# Shaping a minibinder against lysozyme, side chain by side chain

The starting design is a helical minibinder of 65 residues, and it has no clear seat on its target: the predictions cannot say with confidence where it sits. That target is lysozyme, an enzyme that cuts bacterial cell walls.

Target sequence: MDIEKCKAEIKRHEGEVLEIYEDSLGYKTLGIGHLCQPEDPEYAWDIGTKVPQEVVDMYYESDFDKHLKETVHVFGDEKDFYALPENIQHVLVNMCFNLGGTRFSKFRNMLSACREHDWEKMAAEMEDSRWFKQVGRRSVELQASVLNTV

Starting binder: SDLELVKSISFPTFMRIMVAVDDGEDEVSDDPDDRAALRFLSTLSPADKRALYEYKRAEYLAARR

Computed backbone of the complex, before any changes:
Amino acid sequence: MDIEKCKAEIKRHEGEVLEIYEDSLGYKTLGIGHLCQPEDPEYAWDIGTKVPQEVVDMYYESDFDKHLKETVHVFGDEKDFYALPENIQHVLVNMCFNLGGTRFSKFRNMLSACREHDWEKMAAEMEDSRWFKQVGRRSVELQASVLNTV
Amino acid sequence: SDLELVKSISFPTFMRIMVAVDDGEDEVSDDPDDRAALRFLSTLSPADKRALYEYKRAEYLAARR
Repeated sequence: MDIEKCKAEIKRHEGEVLEIYEDSLGYKTLGIGHLCQPEDPEYAWDIGTKVPQEVVDMYYESDFDKHLKETVHVFGDEKDFYALPENIQHVLVNMCFNLGGTRFSKFRNMLSACREHDWEKMAAEMEDSRWFKQVGRRSVELQASVLNTV
Repeated sequence: SDLELVKSISFPTFMRIMVAVDDGEDEVSDDPDDRAALRFLSTLSPADKRALYEYKRAEYLAARR
């Protein structure tokens, strides 16, 4: 896995907003898709409050590490995960970051195909989802990466 | 010292000054302590600013219980 490349790709998909805002579901969010938690100081702060770049970077680094660990956990075996083609590792982490670990874990047929290195089936299972229809360009890009795997 | 000054300001004030540093502002208020904090934080590397943020955040959360 190329950590910096994976982080850059997720950042491009998530965007970066240097303030506290509400996401489309009404949840307090900041930075690069960071869902504010009750233990975060910013959870109690007003929408529109600016957030320093260094703080955004800190939350993103922490969130990325968390979702990488969740991705590996959901996949089931660390050695098998890191044996995947590098682009496939990046696709899985990107999906987990976008969905969260719980919703990501429900892609059972997609994950099974991924463990078998059946990229065509993996891509089909990605498309057969509400996530694929709702997310648009991001899901199409991730699926294209899977289909280009050799 | 300038570090002790930054440790003494409130966490919300610290955060506001950090944003001002990012924006390239050279003033944040009439308070001379806030101005000194701005000048000091403007000299720090991103890594040092992050470390200081972590310190201030931990202090704030400990006091909030």

All structures and outcomes here are computed, and none has been checked by experiment. Each variant adds mutations to the template, the best binder so far, and is compared with it. Residues belong to the binder unless identified as the target's.

## Variant 1: Val19

Mutating valine 19 to leucine likely gives a looser binder than the template. Leucine keeps this spot on helix 2 hydrophobic while reaching a little farther. Neither version settles on the target, so no contact explains the loss.

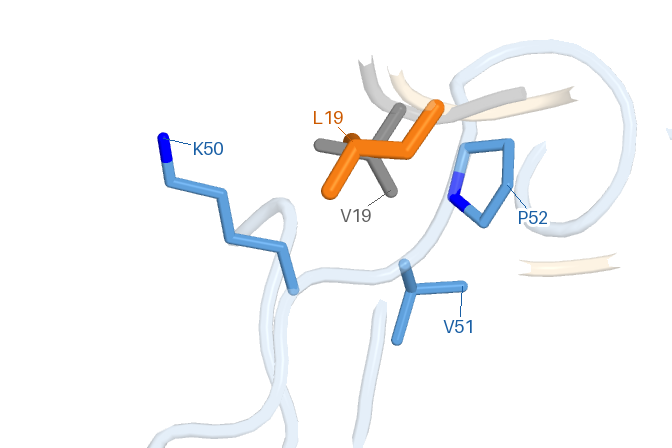
Valine 19 to leucine beside target Lys50, Val51 and Pro52, with the old side chain in gray, the new one in orange and target residues in blue. The close-ups each come from a single predicted structure, whose polar contacts are dashed; the text counts only contacts that most of the models share.

## Variant 2: Pro12 and Lys49

With proline 12 to glutamine and lysine 49 to arginine, the complex is likely about as tight as before. Glutamine gives helix 2 a backbone hydrogen bond donor that proline lacks, and arginine preserves a positive charge on helix 4. The binder's placement stays uncertain, and the template is unchanged.

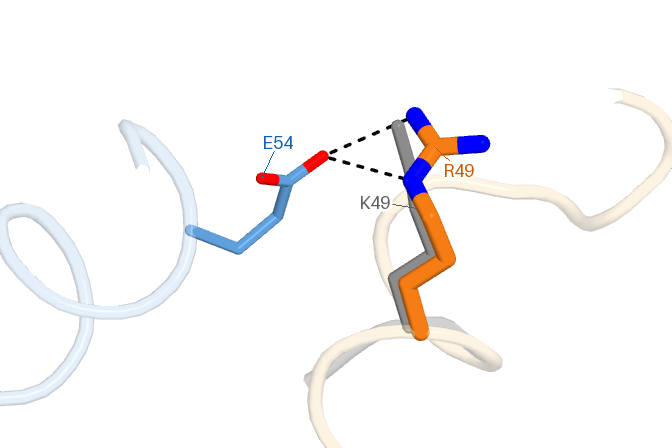
Lysine 49 to arginine, with target Glu54.

## Variant 3: Lys49 and Tyr60

Following lysine 49 to arginine and tyrosine 60 to tryptophan, the design is predicted to bind more weakly. Both mutations enlarge a helix 4 side chain while keeping its general character. Without a reliable structure of the complex, neither can be singled out.

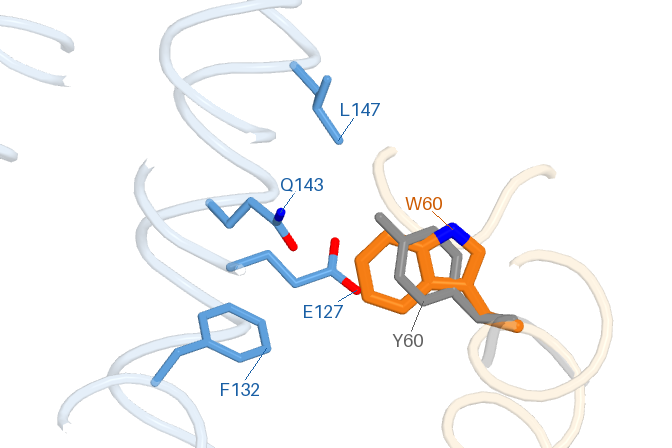
Tyrosine 60 to tryptophan near target Glu127, Phe132, Gln143 and Leu147, with the old binder overlaid on the new pose.

## Variant 4: Met15 and Arg50

Weaker binding is computed for methionine 15 to alanine with arginine 50 to leucine. Helix 2 loses most of a hydrophobic side chain, and helix 4 trades a charge for a greasy group. There are no dependable contacts to show which matters.

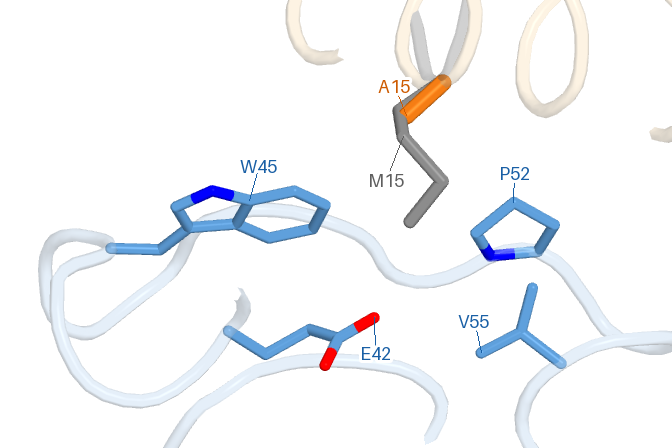
Methionine 15 to alanine, with target Glu42, Trp45, Pro52 and Val55.

## Variant 5: Val19 and Arg57

Changing valine 19 to glycine and arginine 57 to lysine probably loosens binding. Glycine tends to destabilize helices, which could matter in helix 2, while lysine retains the charge on helix 4. The interface remains too uncertain to confirm a cause.

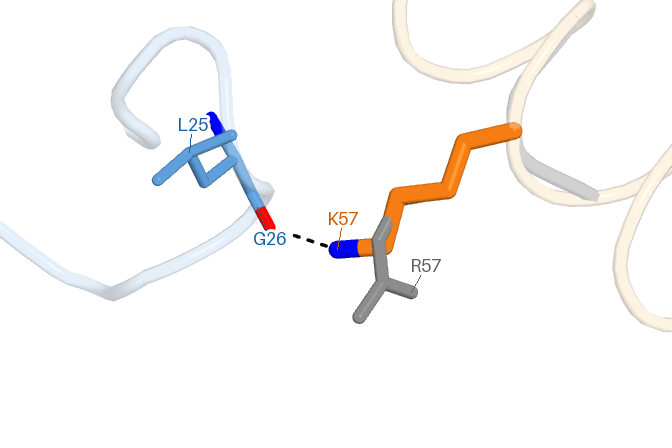
Arginine 57 to lysine near target Leu25 and Gly26, with the old binder superimposed on the new pose.

## Variant 6: Met15 and Tyr53

The complex carrying methionine 15 to tryptophan and tyrosine 53 to glutamate is likely looser than the template's. A bulky ring arrives on helix 2, and a ring on helix 4 gives way to a negative charge. The binder still finds no definite site.

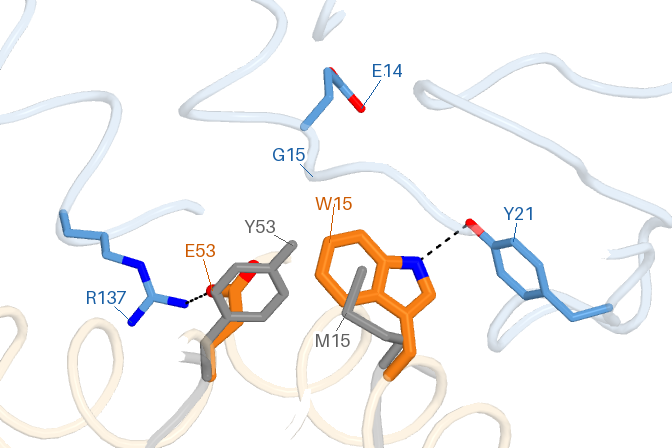
Methionine 15 to tryptophan and tyrosine 53 to glutamate near target Glu14, Gly15, Tyr21 and Arg137, with the old binder overlaid on the new pose.

## Variant 7: Arg57

After arginine 57 to lysine alone, the design is expected to bind about as strongly as before, and the template stands. This suggests that glycine 19 is the costly mutation in variant 5. It says little about what position 57 needs at an interface, since neither version docks convincingly.

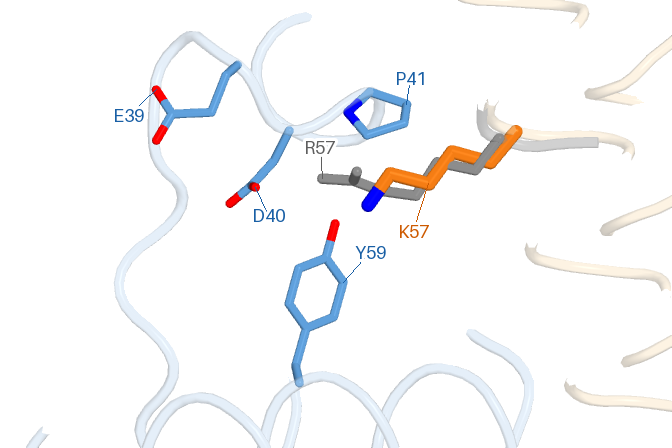
Arginine 57 to lysine, with target Glu39, Asp40, Pro41 and Tyr59.

## Variant 8: Lys49 and Leu61

For lysine 49 to leucine with leucine 61 to arginine, the prediction is weaker binding. Together they move a positive charge toward the end of helix 4 and a hydrophobic group toward its beginning. With the placement unresolved, the reason for the decline is unknown.

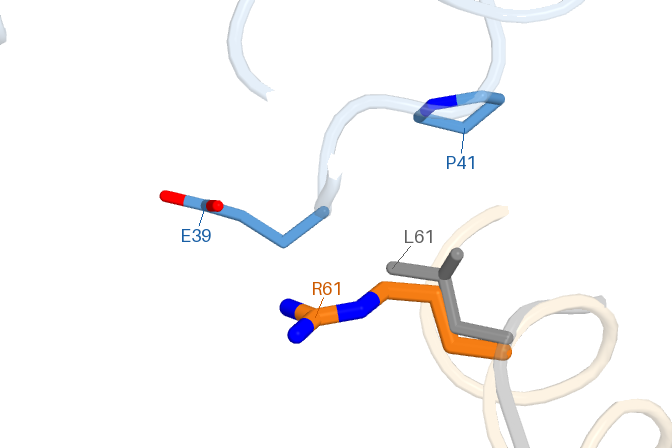
Leucine 61 to arginine, with target Glu39 and Pro41.

## Variant 9: Tyr53

Mutating tyrosine 53 to histidine likely makes a looser binder. As a lone change, it hints that this helix 4 position prefers tyrosine to a smaller, more polar ring, although no trustworthy contacts show why.

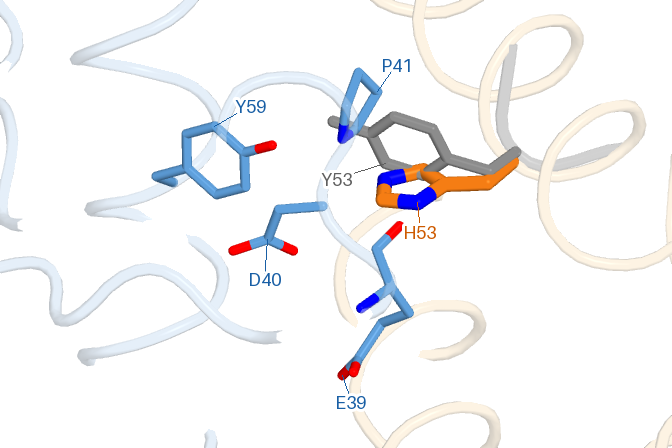
Tyrosine 53 to histidine near target Glu39, Asp40, Pro41 and Tyr59, with the old binder aligned to the new pose.

## Variant 10: Lys49 and Leu61

With lysine 49 to methionine and leucine 61 to phenylalanine, the complex is probably looser, and its geometry stays unclear. As in variant 8, position 49 loses its charge. That might be the shared problem, but both variants also replace Leu61.

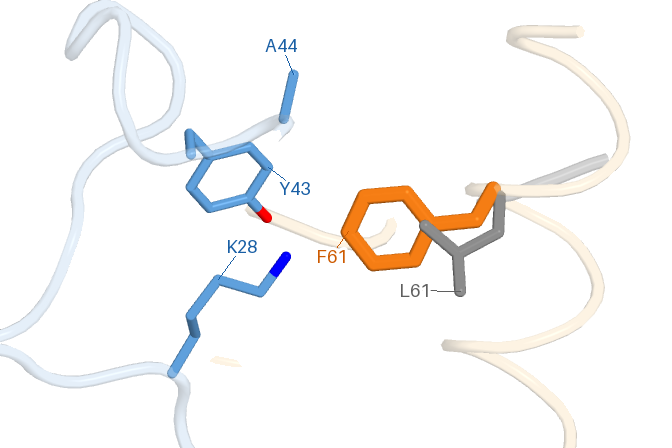
Leucine 61 to phenylalanine near target Lys28, Tyr43 and Ala44, with the old binder overlaid on the new pose.

## Variant 11: Asp22 and Glu54

Following aspartate 22 to lysine and glutamate 54 to leucine, predicted binding weakens. One negative charge is reversed on helix 2 and another is removed from helix 4. The more positive surface yields no settled interface to interpret, and the starting design remains the template.

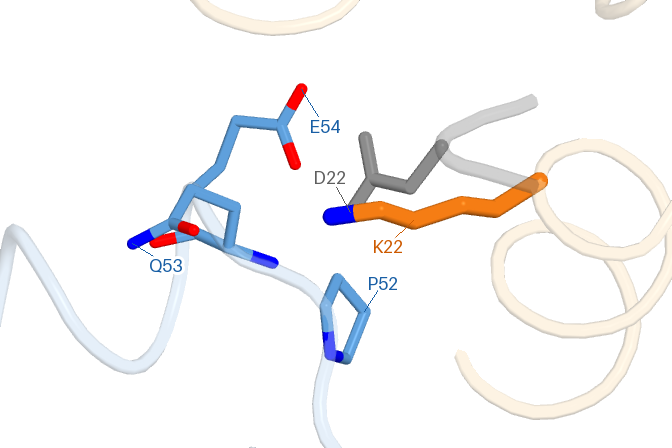
Aspartate 22 to lysine, with target Pro52, Gln53 and Glu54.

## Variant 12: Asp22 and Tyr60

Tighter binding is computed for aspartate 22 to glutamine with tyrosine 60 to tryptophan. This variant becomes the template.

Where the old residues had no reliable partners, the new ones have a defined place. On helix 2, Gln22 rests against target Pro52 and hydrogen bonds to the backbone of target Gln53. On helix 4, Trp60 lies against target Pro41.

This part of lysozyme is rich in acidic residues, so a neutral amide may be more welcome than aspartate, and tryptophan's broad face is a natural partner for a proline ring. Tryptophan 60 also appears in the unfavorable variant 3, so its value seems to depend on its company. The credit here belongs to the pair.

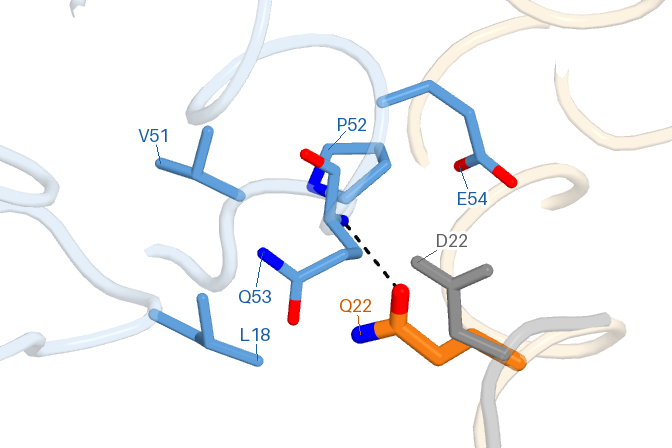
Aspartate 22 to glutamine, with target Leu18, Val51, Pro52, Gln53 and Glu54.

## Variant 13: Phe11 and Pro12

Changing phenylalanine 11 to valine and proline 12 to glutamine likely gives a far tighter binder. Both mutations join the template.

Val11 touches target Pro41 and Trp45, just as the larger phenylalanine does. Pro12 has no consistent partner, whereas Gln12 leans on target Trp45. Contacts also shift farther along helix 2: Met15 reaches target Val51, and Met18 picks up target Glu54 and Val55, while Gln22 slips off target Pro52.

A smaller side chain at 11 and the removal of a proline may let the helix lie more snugly along the target. Neither mutation is tested alone, and glutamine 12 brings no evident gain in the different setting of variant 2.

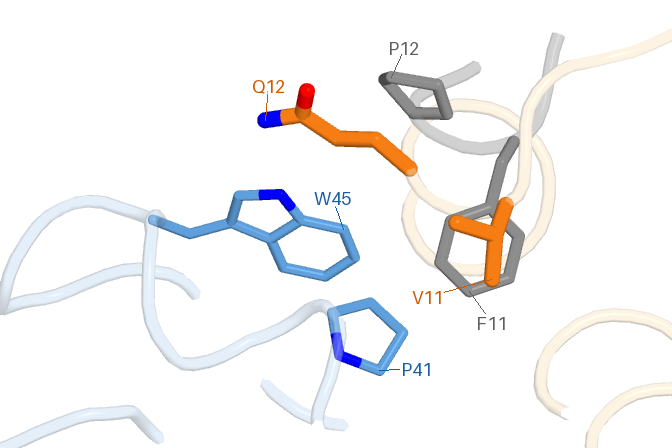
Phenylalanine 11 to valine and proline 12 to glutamine, with target Pro41 and Trp45.

## Variant 14: Gln12 and Met18

The complex bearing glutamine 12 to leucine and methionine 18 to arginine is likely far looser, so the template stays.

In the template, Gln12 meets target Trp45, and Met18 nestles against target Pro52, Glu54 and Val55. The variant no longer has a well-defined position. Pushing a charged arginine against proline and valine is a plausible cause, even with a glutamate nearby, but leucine 12 may contribute too.

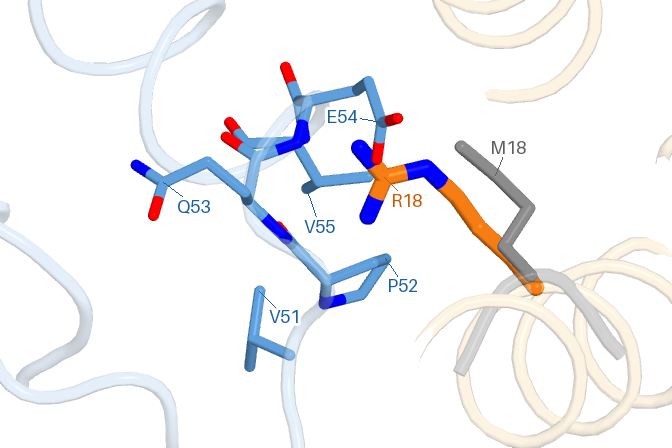
Methionine 18 to arginine near target Val51 through Val55, with the variant superimposed on the earlier design's pose.

## Variant 15: Met15 and Arg57

After methionine 15 to alanine and arginine 57 to leucine, the design is predicted to bind much more weakly, and it is set aside.

The template's Met15 contacts target Trp45, Val51, Pro52 and Val55. Its Arg57 forms a salt bridge with target Asp40, lies along target Pro41 and Tyr59, and hydrogen bonds to that tyrosine. With both replaced, the docking becomes uncertain. Leucine can supply neither polar interaction and alanine offers less surface, so this variant alone cannot divide the blame.

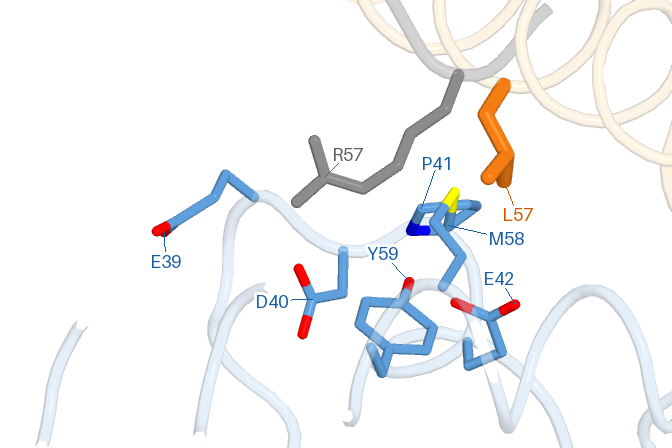
Arginine 57 to leucine, with target Glu39 through Glu42, Met58 and Tyr59.

## Variant 16: Gln12 and Pro46

For glutamine 12 to histidine with proline 46 to valine, the computed result is weaker binding, and neither is kept.

His12 still touches target Trp45, and Val46, on helix 4, takes over proline's contact with target Glu54. Since the partners are the same, the contacts do not explain the loss. Histidine's rigid ring might fit less well, or proline might better suit the start of this helix.

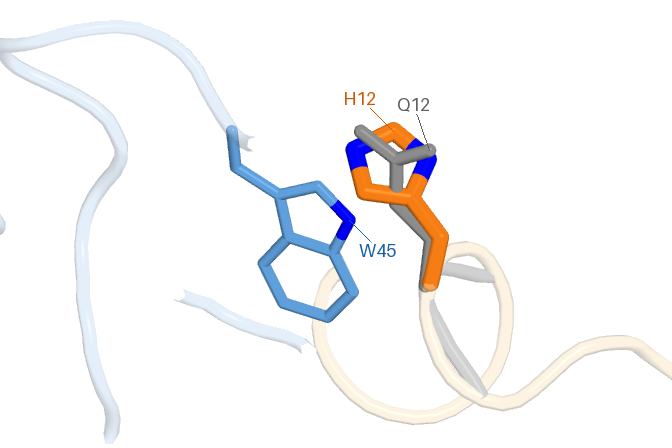
Glutamine 12 to histidine, with target Trp45.

## Variant 17: Arg57 and Leu61

Mutating arginine 57 to tyrosine and leucine 61 to tyrosine likely leaves a far looser binder, and the template is retained.

Arg57's links to target Asp40, Pro41 and Tyr59 and Leu61's contact with target Glu39 give way to an unresolved complex. Tyrosine cannot form the salt bridge, and two stiff rings may crowd the target's loop. The echo of variant 15 points toward Arg57, though a second mutation again accompanies its loss.

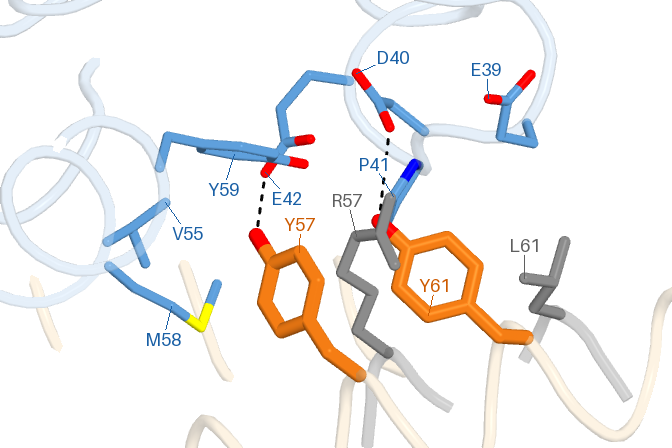
Arginine 57 to tyrosine and leucine 61 to tyrosine, with target Glu39 through Glu42, Val55, Met58 and Tyr59.

## Variant 18: Met15

With methionine 15 to alanine alone, the complex is likely tighter than the template's, and the mutation is kept.

Ala15 holds on to target Trp45 and Pro52 but no longer reaches target Val51 or Val55. Elsewhere, Val11 leaves target Trp45, and Arg57 shifts its packing from target Tyr59 to target Met58 while keeping its hydrogen bond to the tyrosine.

These contacts do not obviously account for a gain. Alanine favors helices, and its small size may ease the fit in this template. The result also implicates leucine 57 in the large decline of variant 15. Variant 4 is harder to read, since it changes Arg50 as well and starts from a different template.

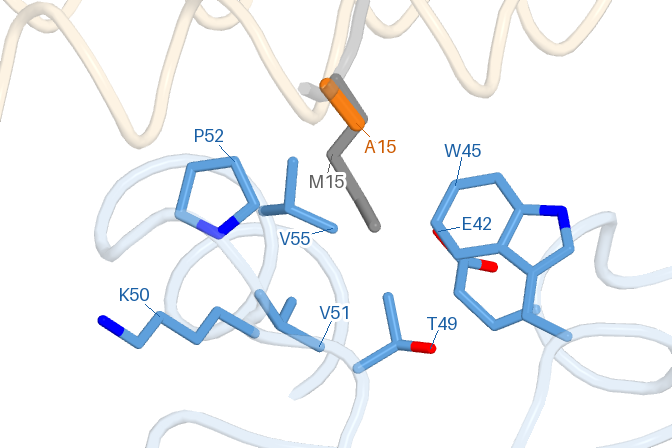
Methionine 15 to alanine, with target Glu42, Trp45, Thr49 through Pro52, and Val55.

## The final design

Variant 18 is the best design overall, with a confidently modelled interface and far stronger predicted binding than the start. It carries phenylalanine 11 to valine, proline 12 to glutamine, methionine 15 to alanine, aspartate 22 to glutamine and tyrosine 60 to tryptophan.

Final binder: SDLELVKSISVQTFARIMVAVQDGEDEVSDDPDDRAALRFLSTLSPADKRALYEYKRAEWLAARR

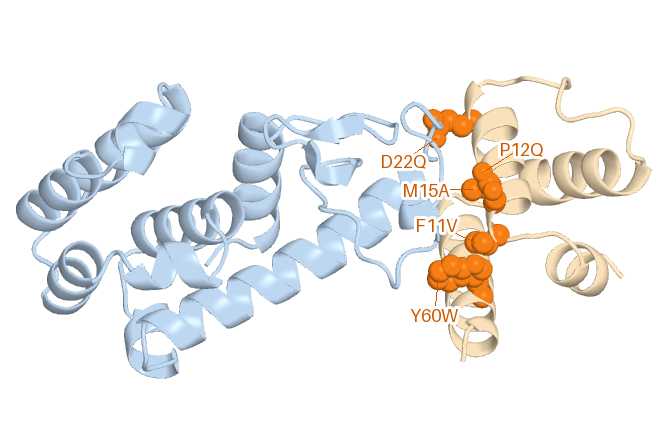
The whole final complex, with lysozyme in pale blue, the binder in pale orange and side chains that differ from the start as orange spheres.

## What this target wants from a binder

The predictions favor two helices laid over the target's surface between Pro38 and Glu61, where hydrophobic side chains sit among acidic ones.

On helix 2, they favor compact, uncharged residues near the target's rings: Val11 against target Pro41, Gln12 against target Trp45, and Ala15 against target Trp45 and Pro52. Hydrophobic Met18 covers target Pro52, Glu54 and Val55, and Val19 covers target Lys50 through Pro52. Polar residues finish the row, with Gln22 bonding to the backbone of target Gln53 and Asp23 pairing with target Lys50.

On helix 4, they favor long, positive side chains facing the acids. Arg57, paired with target Asp40, has the best support, while Lys49 pairs with target Glu54 and Arg50 with target Glu61. Large aromatics suit positions 53 and 60: Tyr53 lies on target Val55 and Met58 and hydrogen bonds to target Glu42, and Trp60 spans target Glu39 through Pro41. The binder's Pro46, Glu54, Leu61 and Arg64 complete the surface.

The predictions argue most strongly against leucine or tyrosine at 57 and arginine at 18, although each comes with a second mutation. They also discourage leucine or glycine at 19, histidine at 53 and, more tentatively, removing the charge at 49 or 50. Filling more space is no sure gain here: at position 15, alanine is predicted to bind better than a methionine that touches more of the target.